# Nanobody edits against a Geobacillus DUF4277 protein

The target is a DUF4277 domain-containing protein from Geobacillus.

Target sequence: MNVQVKKVYRNDYLNIISALFKKLGLPQLIDHLVPVDPQCQTRVSDAVQAIIYNLFDGRQALVHVERWAQEIDLEKLVRPGLHPSWLNDDALARHLDRLYGADIHKVISTCLIHIYRKEGLS

Starting nanobody, numbered sequentially along the chain: QVQLVETGGGLVQPGGSLKLSCAASGSIASINLVGWYRQAPGKQRELVATMNIVGIIISEDSVKGRFTISRDNAKNTVYLQMNSLKPEDTAVYYCNALDLGDDDYDYWGQGTQVTVSS

The two are predicted to dock like this:
Amino acid sequence: MNVQVKKVYRNDYLNIISALFKKLGLPQLIDHLVPVDPQCQTRVSDAVQAIIYNLFDGRQALVHVERWAQEIDLEKLVRPGLHPSWLNDDALARHLDRLYGADIHKVISTCLIHIYRKEGLS
Amino acid sequence: QVQLVETGGGLVQPGGSLKLSCAASGSIASINLVGWYRQAPGKQRELVATMNIVGIIISEDSVKGRFTISRDNAKNTVYLQMNSLKPEDTAVYYCNALDLGDDDYDYWGQGTQVTVSS
């Protein structure tokens, strides 16, 4: 049994951010607004989550996203079955292009309105 | 549980109009995102138009100015007004309601066929 206490504790606040992102339903919302081919190994929400969690993992601010993803529990933070090698620069660039091409201001506004209303309903 | 039933599909000539209706079995007033998607034979399902809870609409470029999504919360119905129809609009049209609550629910209808041909 290999207990890697250092890795587990390093990801604690990312686990909270990930849990909130998922509890708010943001991956589903993003992927409905910016759908991709079902044959793609990744979705736009995968790229968005990886970028956000990388930014919040401040000790590695300049880390290439794919390399960073090799060092964290990607399947727990984003989704089961997601491999770090799928978050290469080309894949991230393509998803960001899709996001910007989909009227990014309306996508962001829709996410923010949803977050605001969910907090106000509780 | 919300069930969605699409109606209003059919055969129409190019340049014609159709109005699709999506009747929901329950309230849609709190539904975060309602939308219409379509799937032509041999193609992936694609977004046509969505409307969020405050009425912000995102539409696919090829339908802008021709298709209008709307909803009537009192009747629990979502609509898609399709004008200036083209053969390229031929597809099965699906209604979607995304309820982002504590138990996220993603509701899809069974679809209605729209065929645009001479």

All structures and binding changes described here are computed predictions rather than laboratory measurements.

## Trial 1: I53M/I57H

Both edits fall in the binder's CDR2, where I53 rests against target R117 and the backbone of I57 hydrogen-bonds to target K106. The pair is predicted to weaken binding greatly. No reliable complex emerges, and either edit could be responsible.

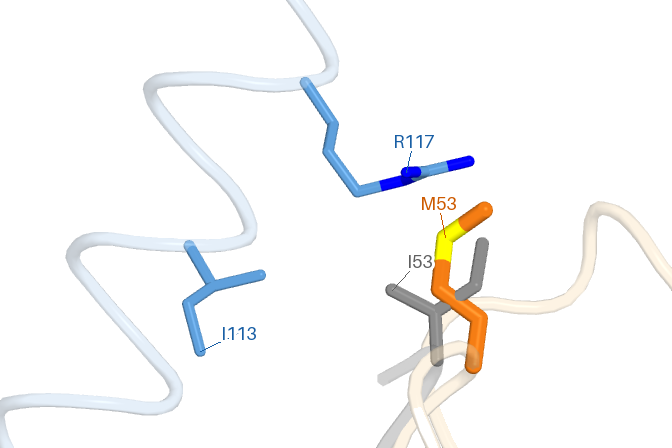
I53M near target I113 and R117, overlaid on the earlier pose, with the old side chain gray, the new one orange and target residues blue. In every panel, a dashed line is a polar contact in that particular model; the discussion ignores those that don't recur across predictions.

## Trial 2: N96H

N96, in CDR3, only grazes target H32. The predicted effect is positive, and N96H is carried forward. The new ring packs against target H32, probably contributing surface that asparagine lacks. Elsewhere, binder I58 shifts from target V107 to L33, and framework Y37 loses its hydrogen bond to the target H32 backbone.

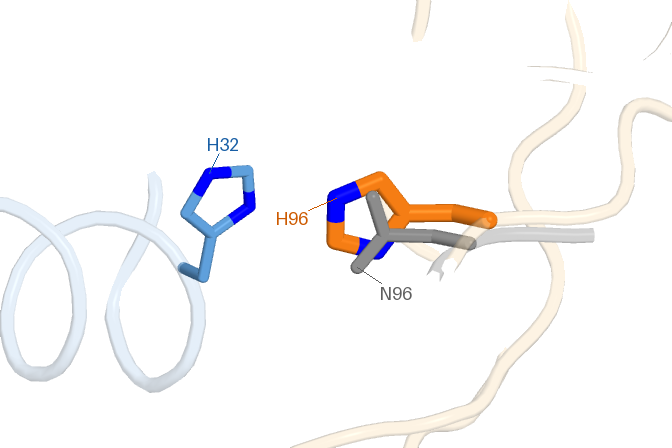
N96H beside target H32.

## Trial 3: I58V/D103N/D104P

I58 in CDR2 contacts target L33 and K106, while the CDR3 aspartates have no lasting contacts. This variant is expected to be a much weaker binder. Its placement is uncertain, so lost packing at 58 cannot be separated from changes in loop charge and shape.

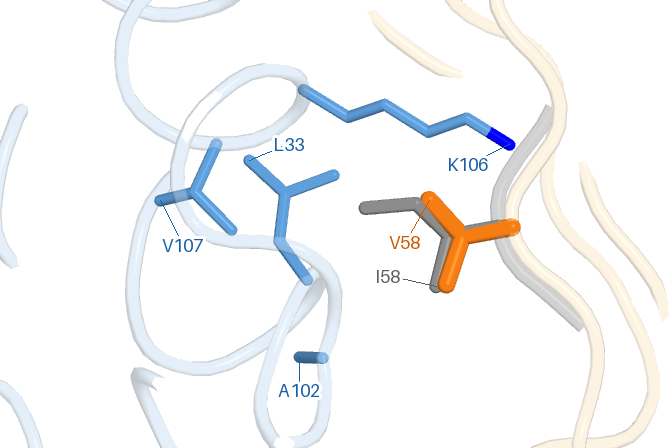
I58V overlaid on the earlier pose, among target L33, A102, K106 and V107.

## Trial 4: I57L/G101L

Binder I57 bonds to target K106 through its backbone, and G101 in CDR3 has no persistent partner. The combination is computed to be strongly unfavorable. Yet the K106 bond survives, L101 brushes target R117, and binder Y37 regains its hydrogen bond. The contacts do not explain the result.

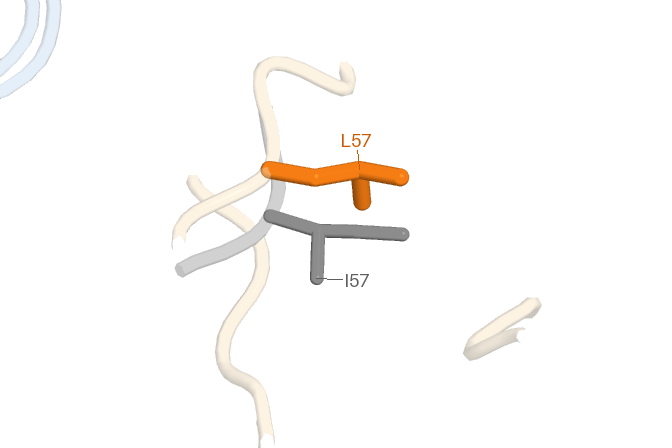
I57L, with no target residue near enough to draw.

## Trial 5: V54P/L98Y/G101N

V54 in CDR2 meets target I113, L98 in CDR3 lies against target Q28, L29 and H32, and G101 makes no steady contact. The predicted effect is strongly negative, leaving no dependable binding orientation. Proline may distort CDR2 or tyrosine may crowd the target helix, but no edit is isolated.

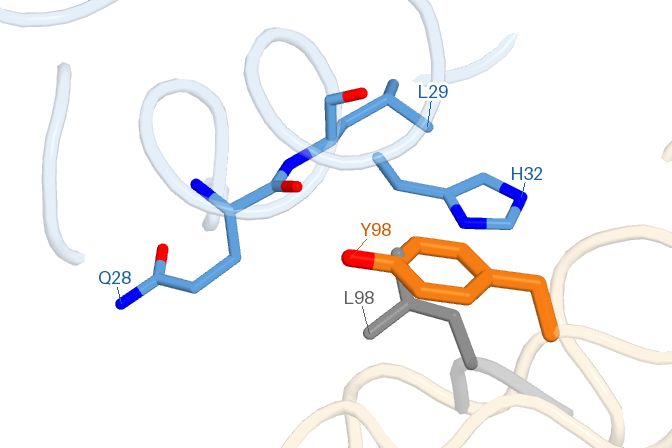
L98Y with target Q28, L29 and H32.

## Trial 6: I57P

This edit changes only I57, the binder's backbone link to target K106. It is predicted to weaken binding severely, and the nanobody cannot be placed with confidence. Proline lacks an amide hydrogen and restricts the backbone, either of which could disrupt that link.

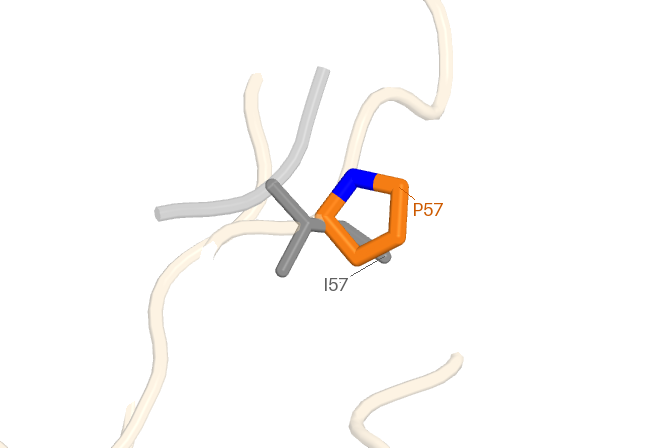
I57P overlaid on the earlier pose, with no target residue within drawing range.

## Trial 7: S30E/N52S/I58M

S30 in CDR1 skims target R117. In CDR2, N52 packs against and hydrogen-bonds to target T110, and I58 touches target L33 and K106. Together the edits are computed to be unfavorable.

E30 forms a salt bridge with R117, M58 additionally reaches target A102, and binder I56 picks up target S109. However, the shorter S52 loses the hydrogen bond and hardly reaches T110, which may outweigh those gains.

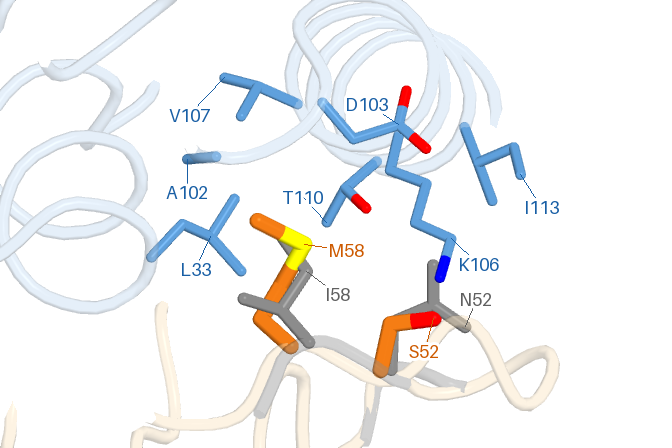
I58M and N52S amid target L33, A102, K106, V107, T110 and I113.

## Trial 8: L98M

Binder L98 sits against the target helix bearing Q28, L29 and H32. Despite the conservative swap, the variant is expected to be a far weaker binder, with no credible docked structure. Since tyrosine here also appears in an unfavorable variant, the site may depend on leucine's compact, branched shape.

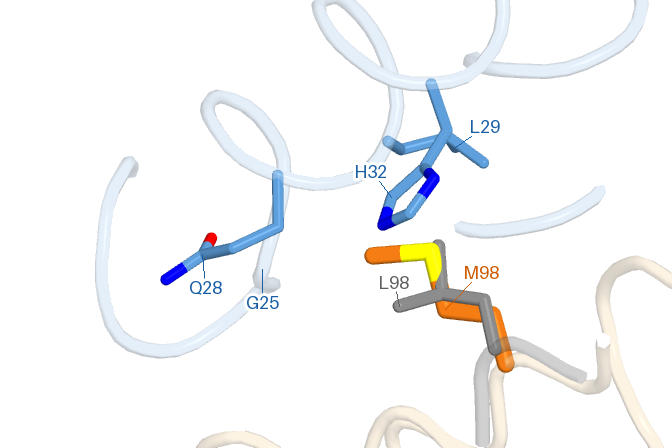
L98M beside target G25, Q28, L29 and H32.

## Trial 9: I57T/H96N/D104V

Binder I57 holds the backbone bond to target K106, H96 leans on target H32, and D104 has no stable contact. The set is predicted to strengthen binding and becomes the best design so far, undoing N96H.

T57 keeps the backbone bond, N96 again only grazes H32, and V104 packs against target Q28. Binder Y37 recovers its hydrogen bond, I58 returns from target L33 to V107, and the G101 backbone bonds to target K118. Replacing a carboxylate with a small hydrophobe plausibly helps CDR3 settle onto the target, though the credit belongs to the set.

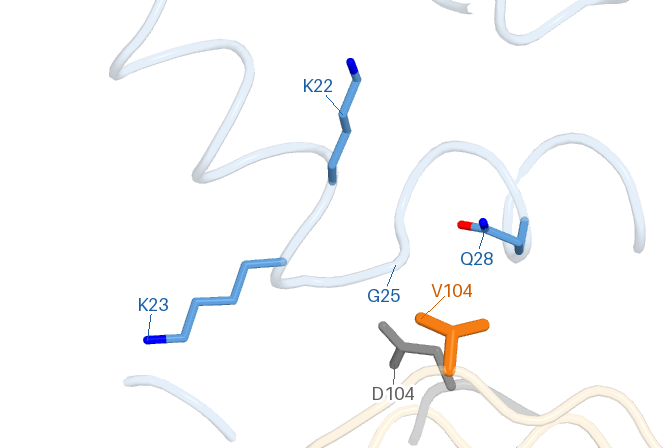
D104V near target K22, K23, G25 and Q28.

## Trial 10: I53K/G101A/D106E

Binder I53 contacts target R117, the G101 backbone bonds to target K118, and D106 in CDR3 hydrogen-bonds to target H32. The predicted effect is sharply negative. Both hydrogen bonds persist and E106 adds packing on H32, but K53 brings a positive charge close to R117. Repulsion is a likely contributor, though untested alone.

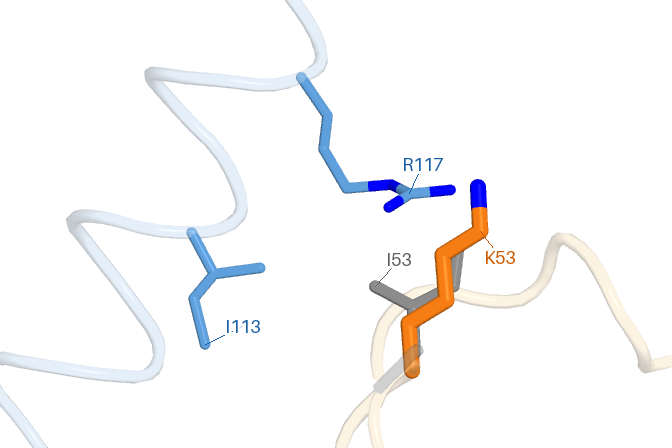
I53K next to target I113 and R117.

## Trial 11: T57Q

Binder T57 engages target K106 through its main chain. Predicted binding is essentially unchanged, and T57 stays. Q57 makes the same bond, consistent with a backbone contact that can accommodate different polar side chains.

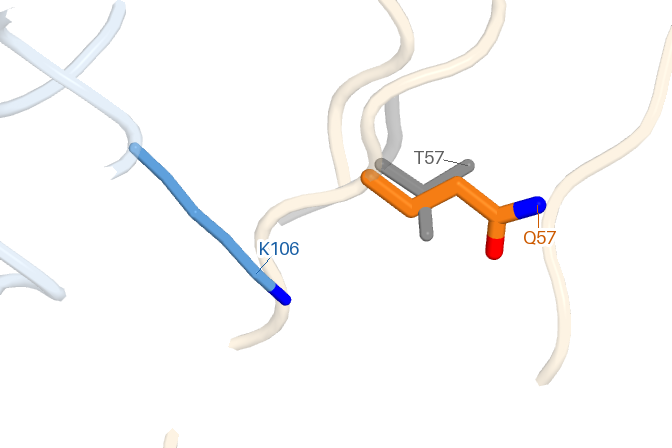
T57Q with target K106.

## Trial 12: L33R/T57F/L100A

The binder's L33, in CDR1, packs against the target's L29 and L33, and T57 bonds to target K106. L100 in CDR3 covers target G25, L29 and H114, with a backbone bond to K118. The combination is computed to be highly unfavorable and yields no trustworthy complex. Putting a charge among leucines while trimming L100 probably undermines the hydrophobic patch, and T57F may also contribute.

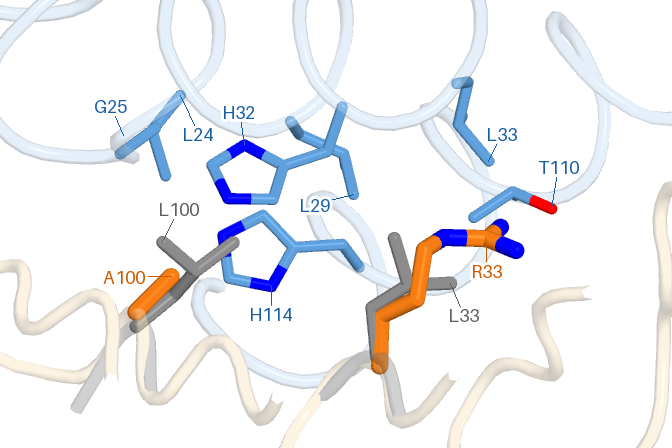
L100A and L33R overlaid on the earlier pose, around target L24, G25, L29, H32, L33, T110 and H114.

## Trial 13: N52T/L100V

Binder N52 hydrogen-bonds to target T110, while L100 spans target G25, L29 and H114 and bonds to K118. These edits are predicted to weaken binding substantially. T52 touches T110 without the hydrogen bond, V100 retains only H114, and binder I58 loses target V107. Both replacements branch close to the backbone and may lack the necessary reach.

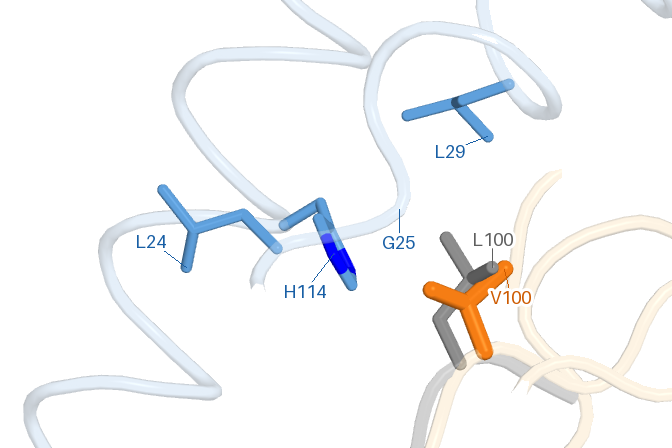
L100V with target L24, G25, L29 and H114.

## Trial 14: N32Y/L33I/N52H

Binder N32 in CDR1 hydrogen-bonds to target H114, binder L33 meets target L29 and L33, and N52 bonds to target T110. A much weaker binder is expected. Y32 and H52 pack against their partners without hydrogen bonds, I33 keeps only L29, and binder I56 leaves target K106. New contacts from binder Y37, Q44 and V54 apparently do not compensate.

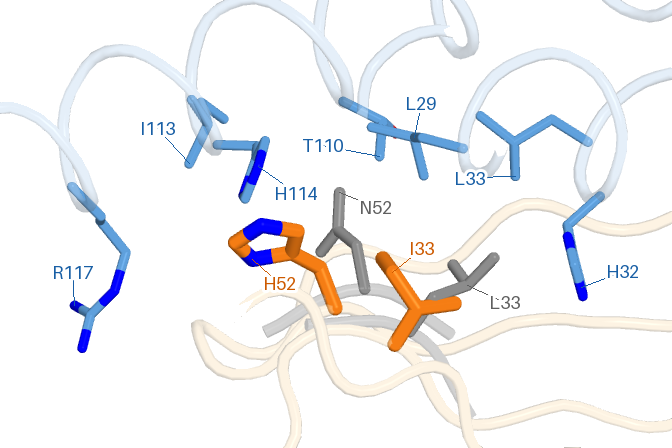
N52H and L33I near target L29, H32, L33, T110, I113, H114 and R117.

## Trial 15: V54A/V104E/D106Q

Binder V54 and V104 rest on target I113 and Q28 respectively, and D106 hydrogen-bonds to target H32. The predicted effect is negative and large, with the binding geometry unresolved. Removing nonpolar surface from both loops could account for it, as could neutralizing D106.

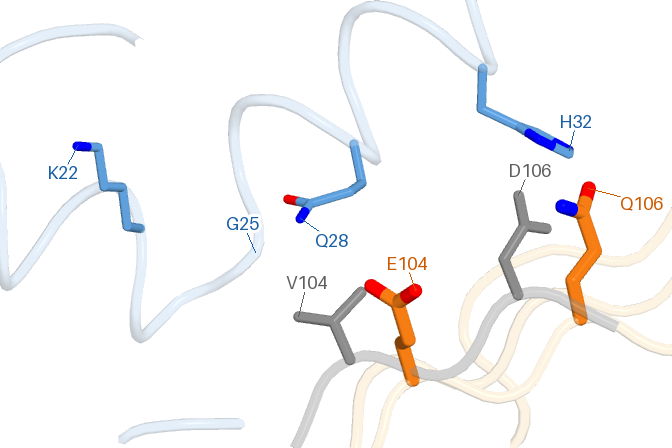
V104E and D106Q alongside target K22, G25, Q28 and H32.

## Trial 16: N32T/G101E

Binder N32 hydrogen-bonds to target H114, and the G101 backbone bonds to target K118. The pair is computed to be favorable and joins the best design so far. T32 trades the hydrogen bond for packing against H114, while E101 preserves the backbone bond. Threonine's methyl group may suit the histidine ring, and glutamate may complement target R117 and K118, although no salt bridge appears.

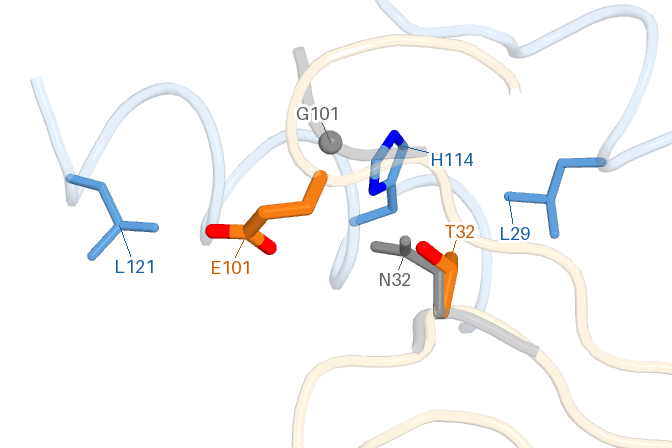
N32T and G101E with target L29, H114 and L121.

## Trial 17: T32Y/L33F/T50I

Binder T32 lies against target H114, binder L33 against target L29 and L33, and T50 in CDR2 lightly touches target H32 and L33. The edits are predicted to weaken binding greatly, and no convincing complex forms. Every replacement is larger, suggesting overcrowding.

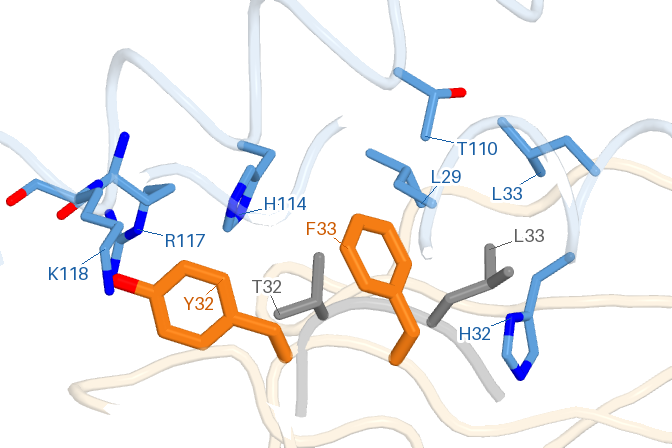
L33F and T32Y among target L29, H32, L33, T110, H114, R117 and K118.

## Trial 18: T50F

Binder T50 makes only glancing contact with target H32 and L33. Phenylalanine here is computed to be very unfavorable, leaving the nanobody's position uncertain. Light contact need not mean spare room, and the ring probably exceeds the available space.

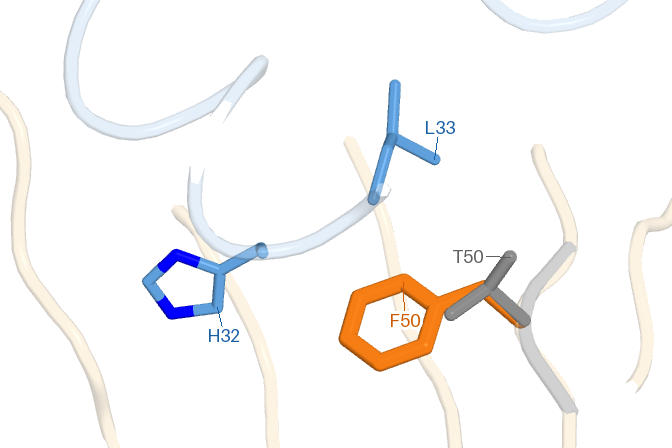
T50F overlaid on the earlier pose beside target H32 and L33.

## Trial 19: T32N/T50H

Binder T32 packs on target H114, and T50 sits just within reach of target H32 and L33. The variant is expected to be a weaker binder and is not kept. N32 restores the H114 hydrogen bond, and H50 bonds to the target H32 backbone and packs on target L33. Framework L47, however, loses target L33. Crowding at 50 or the loss of T32's packing could explain the decline.

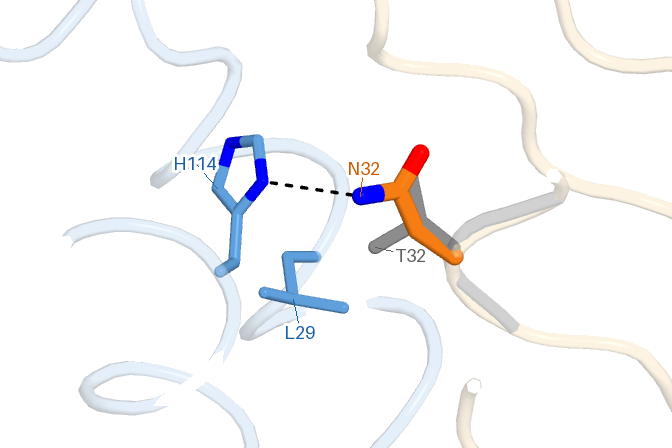
T32N near target L29 and H114.

## The resulting design

The best design overall comes from trial 16 and carries N32T/I57T/G101E/D104V relative to the start. It is expected to be a much stronger binder than the starting nanobody, and its interface is predicted with confidence.

Final sequence: QVQLVETGGGLVQPGGSLKLSCAASGSIASITLVGWYRQAPGKQRELVATMNIVGITISEDSVKGRFTISRDNAKNTVYLQMNSLKPEDTAVYYCNALDLEDDVYDYWGQGTQVTVSS

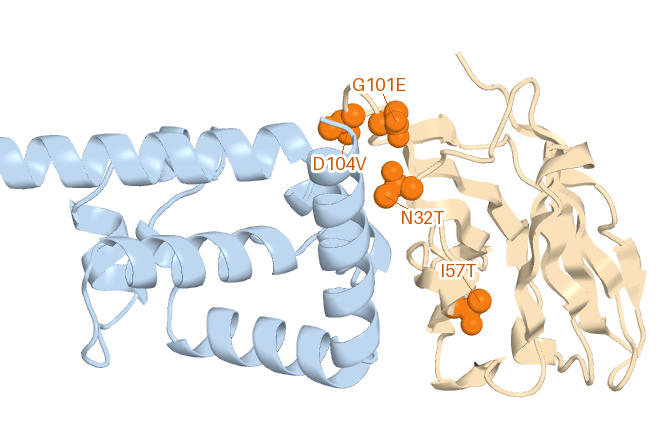
The final complex, with the target pale blue, the binder pale orange and side chains that differ from the start as orange spheres.

## What this target wants from a binder

The predictions favor leucines at binder 33, 98 and 100, clustered around target L29. The evidence is most direct at 98, where even methionine alone is unfavorable. Around target H32, the preferred design has hydrogen bonds from binder Y37 and D106, with framework Q44 and L47 contacting the adjoining target loop.

Along the target helix from K106 to K118, the predictions favor asparagine at binder 52 for its bond to T110, and aliphatic side chains at 53, 54, 56 and 58. Binder 57 contributes its backbone and accepts threonine or glutamine. Threonine at 32, glutamate at 101 and valine at 104 all belong to favorable combinations, although their individual effects remain unresolved.

The predictions argue against proline at binder 57 and bulk at 50. Less certainly, because these edits come in groups, they disfavor a positive charge at 53, a charged or aromatic residue at 33, and a shorter side chain at 100. Added contacts can accompany weaker predicted binding, so preserving the existing fit appears to matter more than gaining new ones.